# What makes a minibinder better against the STAS-like domain-containing protein from Pseudomonadota?

The residue I'd look at first on this target is an arginine in a loop at the edge of the site. It offers a positive charge and a long side chain to lean on, with a second arginine and a tyrosine close by in the sequence chain of loops. Next to it lies a helical surface that is mostly greasy.

Target, STAS-like domain-containing protein: MMTELSVVQFSRYPAGRTENDGPFNGAKYRKEVLVPALERAKKAGDRLRISLDGARTYGSSFLDEAFGGLVRNEGYSAGDLRSLIEVVIADPGYEIYRQLIYKFIDEAEGRTH

Starting binder, 63 residues: SETEEEFDRRVALEFYNLLKELAGKSPSEILSQVRKMLEKNGVPKELIKSYMDVVKTLVKDNQ

Co-folded model of the target and the binder:
């Protein structure tokens, strides 16, 4: 069984970094959704597939805090995340957000030193 | 008539295509053209802000 997430089930408008920016923020998504799902996928020997389709837009700070924060705050390496996470889209209008997710993951590790 | 979902997908695709078309242009030109497209489509202010923040992030990493 493949571990799958759909970000739109968390929010149709994922925006903001922390609770000071609103309730459906990147830190909350990371802690409450992403980390548990990543750990389930690791235990199952699967990759975690994350669909971006359905949301209206994605805030850049949301994506940075949710995904870059996996490296900065949760102890994952960028290499491990690239092997474990598969960001999927059906509508090409989401392609830019897929690119930003991987960019933020890579930058979070590169920026440590 | 066009649903909210259909509107969102149309705008998102136009946004992505415009960014590709504007590759290599100055940051100020990219920001201006993207804002014009969003306003022409009647995109709500909150979504315009979200789109513009993405563009600002992307143009900061100009070579």
């Amino acid at each position: 069984m493949m571990t799958e997430l759909s970000v739109v089930q968390f929010s149709r408008y994922p925006a903001g970094r922390t609770e000071n920016d609103g309730p459906f923020n990147g830190a909350k998504y990371r802690k409450e959704v992403l980390v548990p799902a990543l750990e389930r996928a690791k235990k199952a020997g699967d990759r975690l597939r994350i669909s971006l389709d359905g949301a209206r837009t994605y805030g850049s700070s949301f994506l940075d805090e949710a995904f870059g924060g996996l490296v900065r705050n949760e102890g994952y390496s960028a290499g491990d995340l690239r092997s474990l996470i598969e960001v999927v889209i059906a509508d090409p209008g989401y392609e830019i957000y897929r690119q930003l997710i991987y960019k933020f993951i890579d930058e979070a590790e590169g920026r440590t030193h | 008539s066009e649903t909210e979902e259909e509107f969102d997908r149309r705008v998102a695709l136009e946004f992505y295509n415009l960014l590709k078309e504007l590759a290599g242009k100055s940051p100020s030109e990219i920001l201006s053209q993207v804002r014009k497209m969003l306003e022409k489509n009647g995109v709500p202010k909150e979504l315009i802000k979200s789109y513009m923040d993405v563009v600002k992030t992307l143009v900061k990493d100009n070579q």

That arginine is the target's Arg56. In the starting model, the binder's helix 1 reaches it with Glu4 and Asp8, while helix 3 runs past the target's Tyr13, Thr57, Leu100 and Lys103. All substitutions below are in the binder. Both the structures and the binding effects are computed from models, and nothing here has been tested in the lab.

## 1. A12N + Y51K

Ala12, on helix 1, sits against the target's Gly93. Tyr51, on helix 3, lies against the target's Thr57.

The way I see it, A12N + Y51K is a predicted gain for binding, and both substitutions enter the baseline. Asn12 stays on Gly93, while Lys51 keeps Thr57 and adds hydrogen bonds to the target's Thr57 and Tyr97. Those new polar contacts are a plausible reason, though the two changes aren't separated.

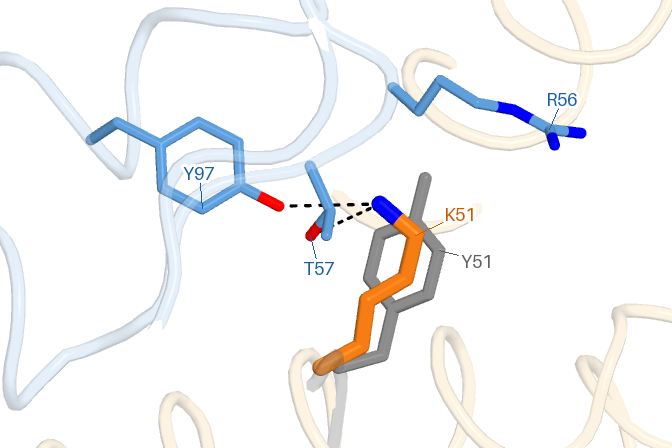
Close-up of Y51K, with the old side chain in gray, the new one in orange and the target's Arg56, Thr57 and Tyr97 in blue. Each close-up shows one of several predicted models, with close polar atoms joined by dashes; the text goes by what most predictions agree on, which may be fewer bonds.

## 2. E4K + Y16F + L19F

All three sit on helix 1. Glu4 forms salt bridges with the target's Arg12 and Arg56, Tyr16 covers Glu95 and Ile96, and Leu19 touches Ile96.

E4K + Y16F + L19F vs. the baseline, on predicted binding: large advantage to the baseline, which stays. Lys4 has no stable contact, while both phenylalanines still reach Ile96. Putting a positive charge near two arginines probably hurts, but the share of each substitution is unknown.

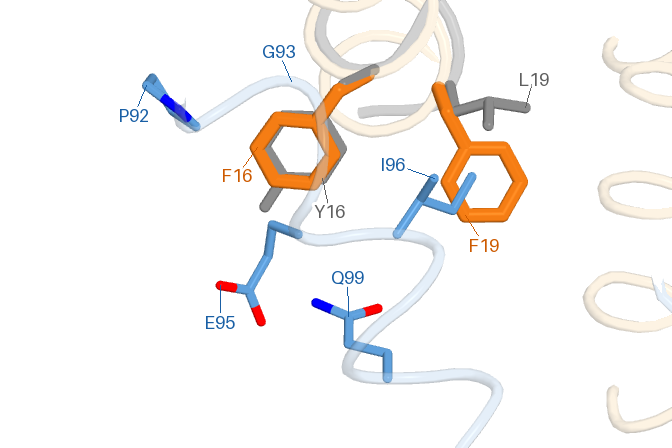
Close-up of Y16F and L19F with the target's Pro92, Gly93, Glu95, Ile96 and Gln99.

## 3. E4M + L13Y + D53E

Glu4 holds the same two arginines. Leu13 rests on the target's Pro92, and Asp53, on helix 3, only grazes Ser60.

Under E4M + L13Y + D53E, the predicted affinity of this binder hardly moves, so the baseline is kept. Met4 still covers Arg56 but loses the salt bridges, and Tyr13 stays on Pro92. Glu53 gains hydrogen bonds to the backbone of the target's Ser60 and to Ser61, which may offset the lost charge pairs.

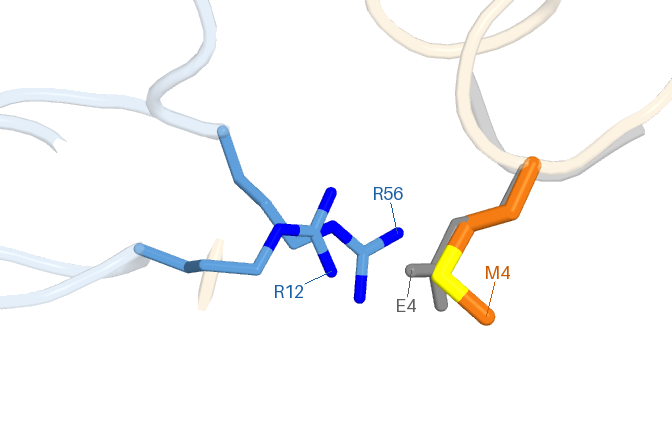
Close-up of E4M with the target's Arg12 and Arg56.

## 4. N12F + E46W

Asn12 sits on the target's Gly93. Glu46, at the start of helix 3's contact stretch, touches Tyr13 and hydrogen-bonds to it through its own backbone.

The likely effect of N12F + E46W is that predicted binding gets much weaker; neither is carried forward. Phe12 spreads over the target's Arg56, Gly93 and Tyr94, but Trp46 loses the backbone bond. The binder's Arg9 and Leu47 also lose contacts with Asp91 and Tyr13, perhaps because the added bulk shifts the helices.

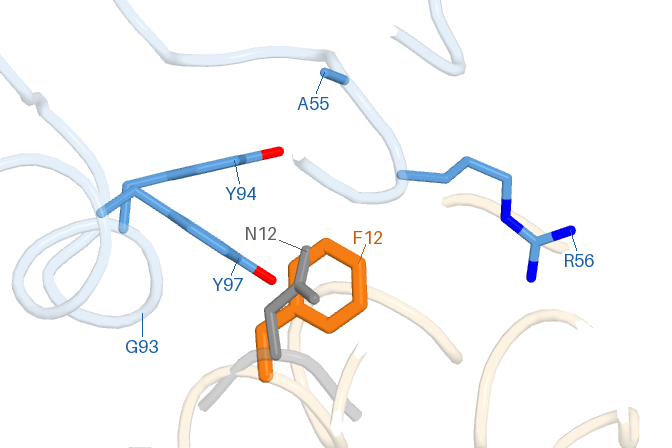
Close-up of N12F with the target's Ala55, Arg56, Gly93, Tyr94 and Tyr97.

## 5. L13Y + L47Y + T57P

Leu13 rests on the target's Pro92, Leu47 on Tyr13 and Arg56, and the binder's Thr57 on Phe104.

Taken on its own, the L13Y + L47Y + T57P variant is predicted to bind the target far less tightly than the baseline, which is unchanged. Tyr13 and Tyr47 keep their predecessors' contacts, and Tyr47 even adds a hydrogen bond to the target's Arg56. Pro57 moves to Leu100. Proline fits poorly inside a helix, so it is a reasonable suspect, not a proven one.

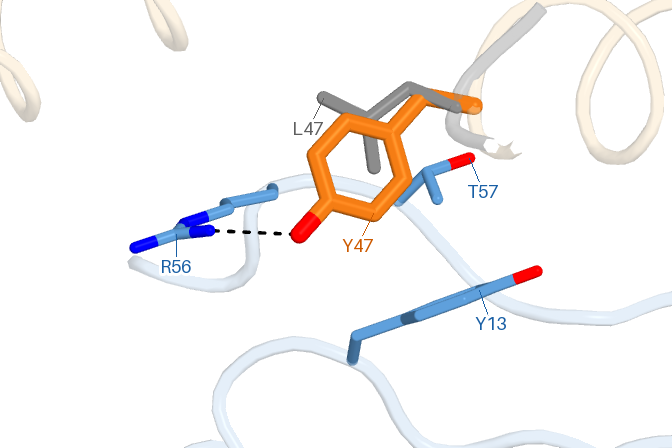
Close-up of L47Y with the target's Tyr13, Arg56 and Thr57.

## 6. D8I + E46W

Asp8, on helix 1, forms salt bridges with the target's Arg12 and Arg56. Glu46 again has its backbone hydrogen bond to Tyr13.

The way I see it, D8I + E46W is a large predicted loss for binding, and the baseline stands. Ile8 still touches Arg56 but can't pair with its charge, and Trp46 keeps Tyr13 without the backbone bond. Glu4 also loses its bridge to Arg12. Fewer charge pairs with the arginines are the likely problem.

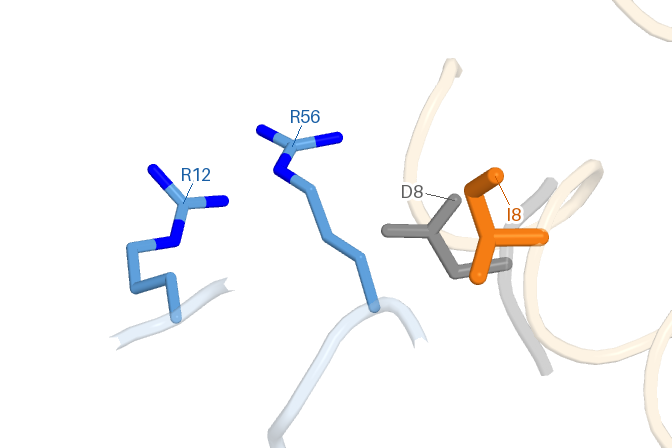
Close-up of D8I with the target's Arg12 and Arg56.

## 7. S50D + T57I + L58V

These are all on helix 3. Ser50 hydrogen-bonds to the backbone of the target's Tyr58, the binder's Thr57 lies on Phe104, and Leu58 touches Ile96 and Leu100.

S50D + T57I + L58V vs. the baseline, on predicted binding: advantage to the variant, and all three substitutions are carried forward. Asp50 hydrogen-bonds to the target's Tyr13, and Ile57 covers Lys103 and Phe104. Val58 keeps only Ile96. Asn12 also gains hydrogen bonds to Tyr94 and the backbone of Arg56. The extra polar and greasy contacts probably help together.

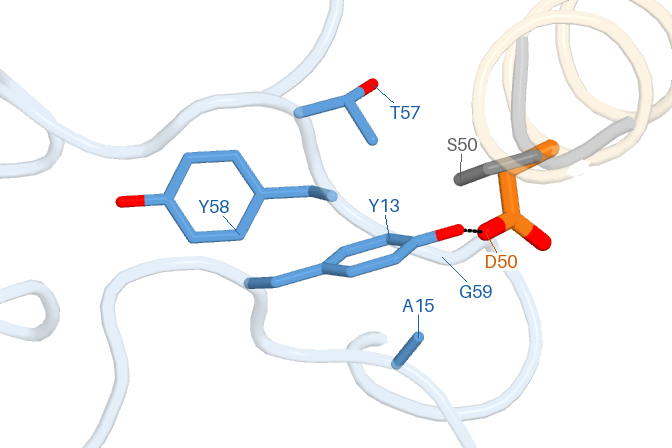
Close-up of S50D with the target's Tyr13, Ala15, Thr57, Tyr58 and Gly59.

## 8. D8N + N12D + E46K

Asp8 bridges the target's Arg12 and Arg56. Asn12 hydrogen-bonds to Tyr94 and to the backbone of Ala55 and Arg56, and Glu46 holds Tyr13.

Under D8N + N12D + E46K, the predicted affinity of this binder drops sharply, so the baseline remains. Asn8 only skims Arg56, Asp12 keeps Gly93 but none of the hydrogen bonds, and Lys46 loses its backbone bond. Removing the charge at position 8 likely contributes.

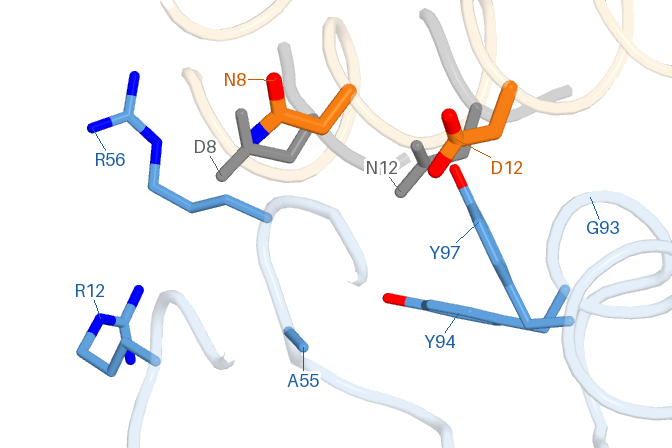
Close-up of N12D and D8N with the target's Arg12, Ala55, Arg56, Gly93, Tyr94 and Tyr97.

## 9. E4D + L19A

Glu4 bridges the target's Arg12 and Arg56, while Leu19 now has only a light touch on Ile96.

The likely effect of E4D + L19A is that predicted binding gets much weaker, and the baseline is kept. Asp4 just grazes Arg12, and Ala19 reaches nothing steadily. Asp carries the same charge as Glu on a shorter side chain, so it probably falls short of the arginines.

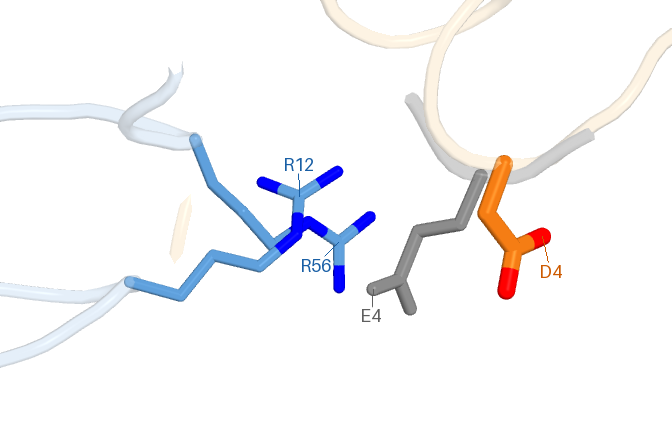
Close-up of E4D with the target's Arg12 and Arg56.

## 10. L13M + L47P

Leu13 covers the target's Pro92, and Leu47 covers Tyr13 and Arg56.

Taken on its own, the L13M + L47P variant is predicted to bind the target less tightly than the baseline, which carries on. Met13 and Pro47 keep the same partners, so direct contacts explain little. A proline within helix 3 may disturb the helix itself.

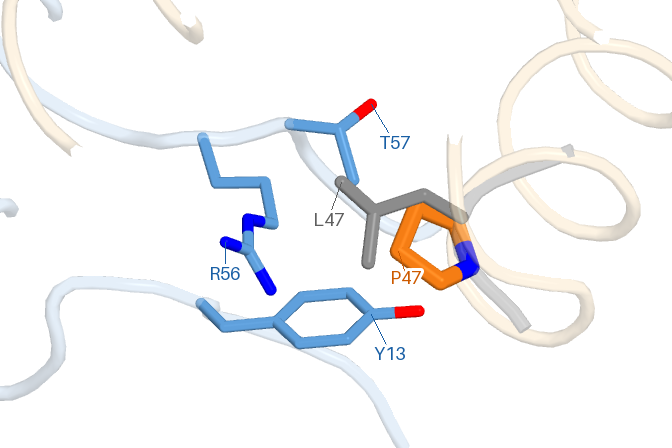
Close-up of L47P with the target's Tyr13, Arg56 and Thr57.

## 11. Y16F + L19I + D53L

Tyr16 covers the target's Glu95 and Ile96. Leu19 grazes Ile96, and Asp53 grazes Ser60.

The way I see it, Y16F + L19I + D53L is a large predicted loss for binding, so none is adopted. Phe16 and Ile19 actually gain contact, and Leu53 still only grazes Ser60. Elsewhere, Lys51 loses its hydrogen bonds to the target's Thr57 and Tyr97, which may account for part of the drop. The rest is unexplained.

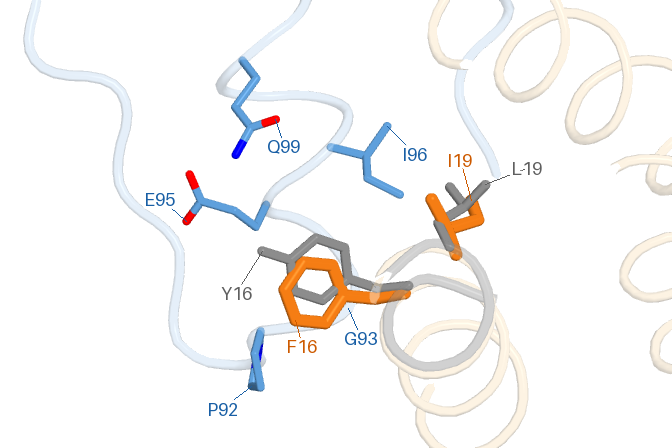
Close-up of Y16F and L19I with the target's Pro92, Gly93, Glu95, Ile96 and Gln99.

## 12. F7Y + K51Y

Phe7, on helix 1, brushes the target's Arg56. Lys51 hydrogen-bonds to Thr57 and Tyr97.

F7Y + K51Y vs. the baseline, on predicted binding: advantage to the baseline, which holds. Tyr7 has no steady contact, and Tyr51 stays on the target's Thr57 without either hydrogen bond. Glu4 also loses its salt bridge with Arg56. The missing polar contacts are the likeliest reason.

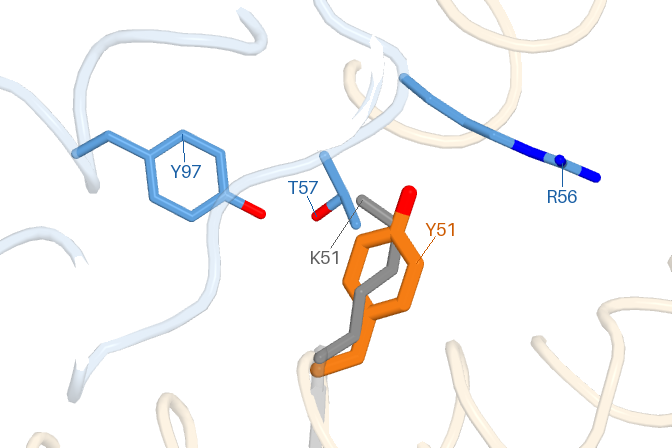
Close-up of K51Y with the target's Arg56, Thr57 and Tyr97.

## 13. E4K + D50S + D61R

Glu4 bridges both arginines, Asp50 hydrogen-bonds to the target's Tyr13, and Asp61, late in helix 3, bridges Lys103.

Under E4K + D50S + D61R, the predicted affinity of this binder moves downward, and the baseline stays. Lys4 now sits near the like-charged Arg56, Ser50 touches Tyr13 without the hydrogen bond, and Arg61 merely grazes His113. Reversing two charges that face positive partners probably costs binding.

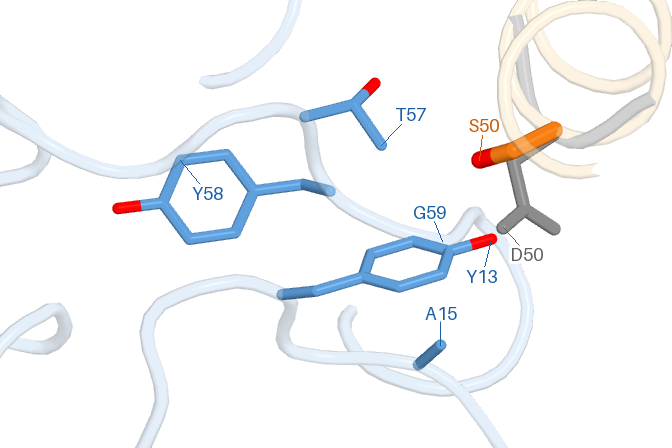
Close-up of D50S with the target's Tyr13, Ala15, Thr57, Tyr58 and Gly59.

## 14. E5Y + R9L + N12Q

Glu5 and Arg9 only graze the target's Arg12 and Asp91. Asn12 has its hydrogen bonds to Tyr94 and the backbone of Ala55 and Arg56.

The likely effect of E5Y + R9L + N12Q is that predicted binding gets much weaker; the baseline is retained. The model doesn't place the new side chains reliably, so I wouldn't read a contact-level reason into it.

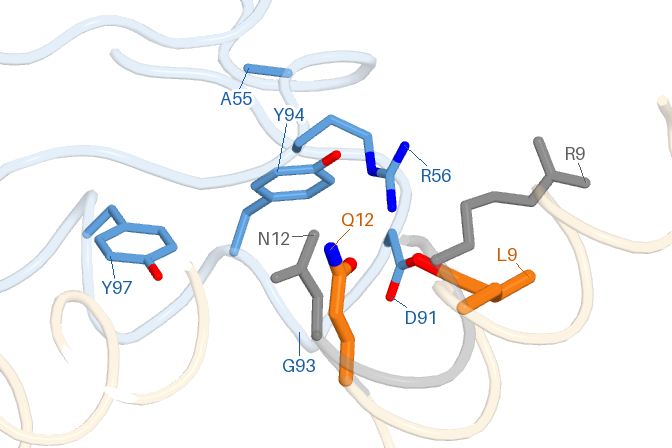
Close-up of N12Q and R9L with the target's Ala55, Arg56, Asp91, Gly93, Tyr94 and Tyr97.

## 15. F7Y + Y16S + L19K

Phe7 brushes the target's Arg56, Tyr16 covers Glu95 and Ile96, and Leu19 grazes Ile96.

Taken on its own, the F7Y + Y16S + L19K variant is predicted to bind the target far less tightly than the baseline, which is unchanged. Tyr7 contacts nothing steadily, Ser16 reaches only Gly93, and Lys19 gains a hydrogen bond to Gln99. Serine is probably too small to replace the tyrosine's broad surface.

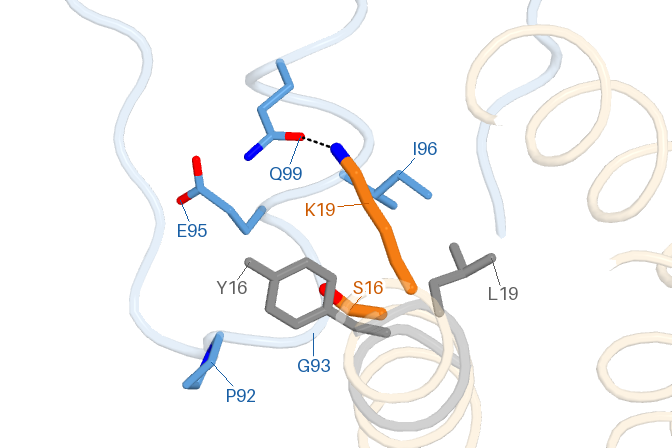
Close-up of Y16S and L19K with the target's Pro92, Gly93, Glu95, Ile96 and Gln99.

## 16. E5D + V54Y

Glu5 grazes the target's Arg12. Val54, in the middle of helix 3's contact face, sits on Leu100.

The way I see it, E5D + V54Y is a large predicted loss for binding, and the baseline continues. Asp5 loses its light touch. Tyr54 still meets Leu100, but Val58 drops Ile96 and Asp61 no longer rests on Lys103. The larger ring may be crowding its neighbors out.

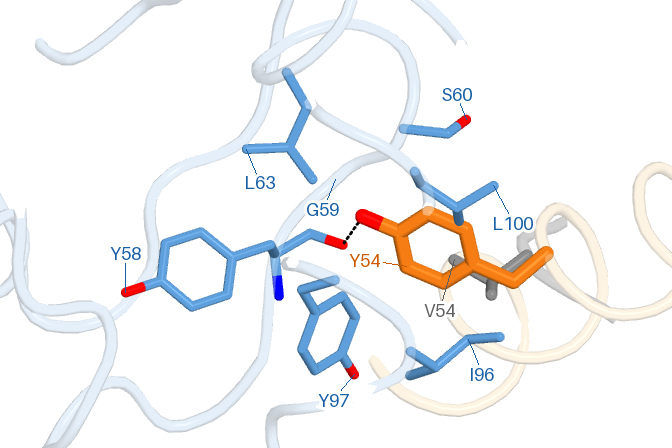
Close-up of V54Y with the target's Tyr58, Gly59, Ser60, Leu63, Ile96, Tyr97 and Leu100.

## 17. F7H + L47V

Phe7 brushes the target's Arg56, and Leu47 covers Tyr13 and Arg56.

F7H + L47V vs. the baseline, on predicted binding: roughly a tie, so neither is adopted. His7 has no steady contact. Val47 touches the target's Tyr13, Arg56 and Thr57 and gains a backbone hydrogen bond to Tyr13, while Glu4 loses its bridge to Arg12. Gains and losses may simply cancel.

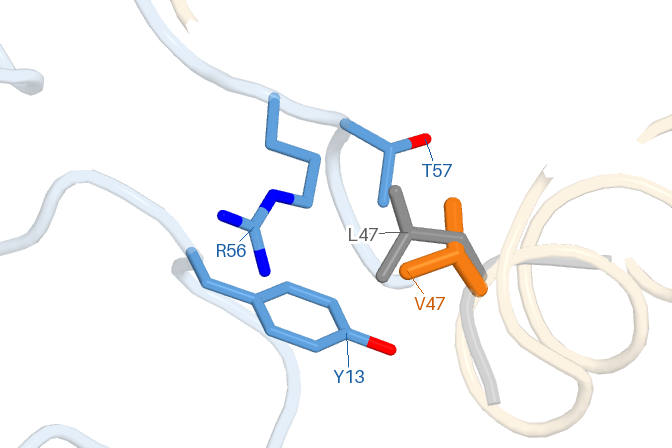
Close-up of L47V with the target's Tyr13, Arg56 and Thr57.

## The final design

The best design is the baseline set in trial 7, with A12N, S50D, Y51K, T57I and L58V. It is predicted to bind far better than the start.

Final binder: SETEEEFDRRVNLEFYNLLKELAGKSPSEILSQVRKMLEKNGVPKELIKDKMDVVKIVVKDNQ

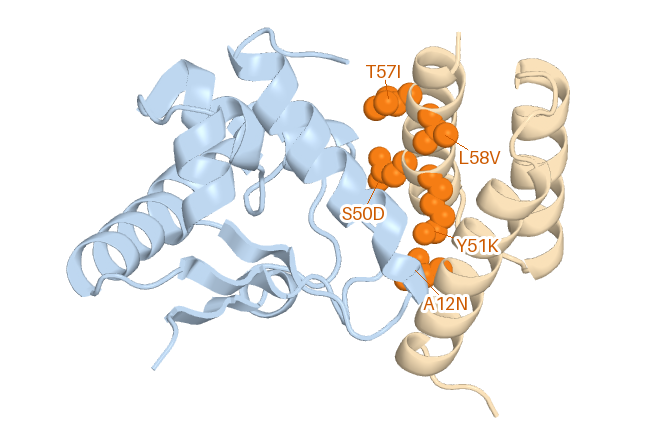
The whole final complex, with the target in pale blue, the binder in pale orange and the side chains that differ from the start as orange spheres.

## What this target wants from a binder

Every trial combines substitutions, so these are leanings of the predictions, not isolated effects.

For the target's Arg12 and Arg56, the predictions favor acids at 4 and 8. Lys4 appears only in losing variants, and so does the shorter Asp4. Met4 appears in a tie, so Glu4 may be replaceable when other contacts compensate. Ile8 and Asn8 both come with large losses.

At position 12, a small polar Asn looks best: Phe, Asp and Gln all sit in much weaker variants. On helix 3, the favored polar set is Asp50 for the target's Tyr13, Lys51 for Thr57 and Tyr97, and Asp61 for Lys103. Glu46 is best left alone, since Trp and Lys there both accompany large losses.

The greasy stretch wants modest, well-fitted side chains: Leu13, Val54, Ile57 and Val58, with Leu or possibly Val at 47. Tyr16 and Leu19 look worth keeping too, as every replacement tried falls in a much weaker variant, even where contacts persist.

What to avoid, then, is positive charge facing the arginines, extra bulk at 12 or 54, and proline within helix 3.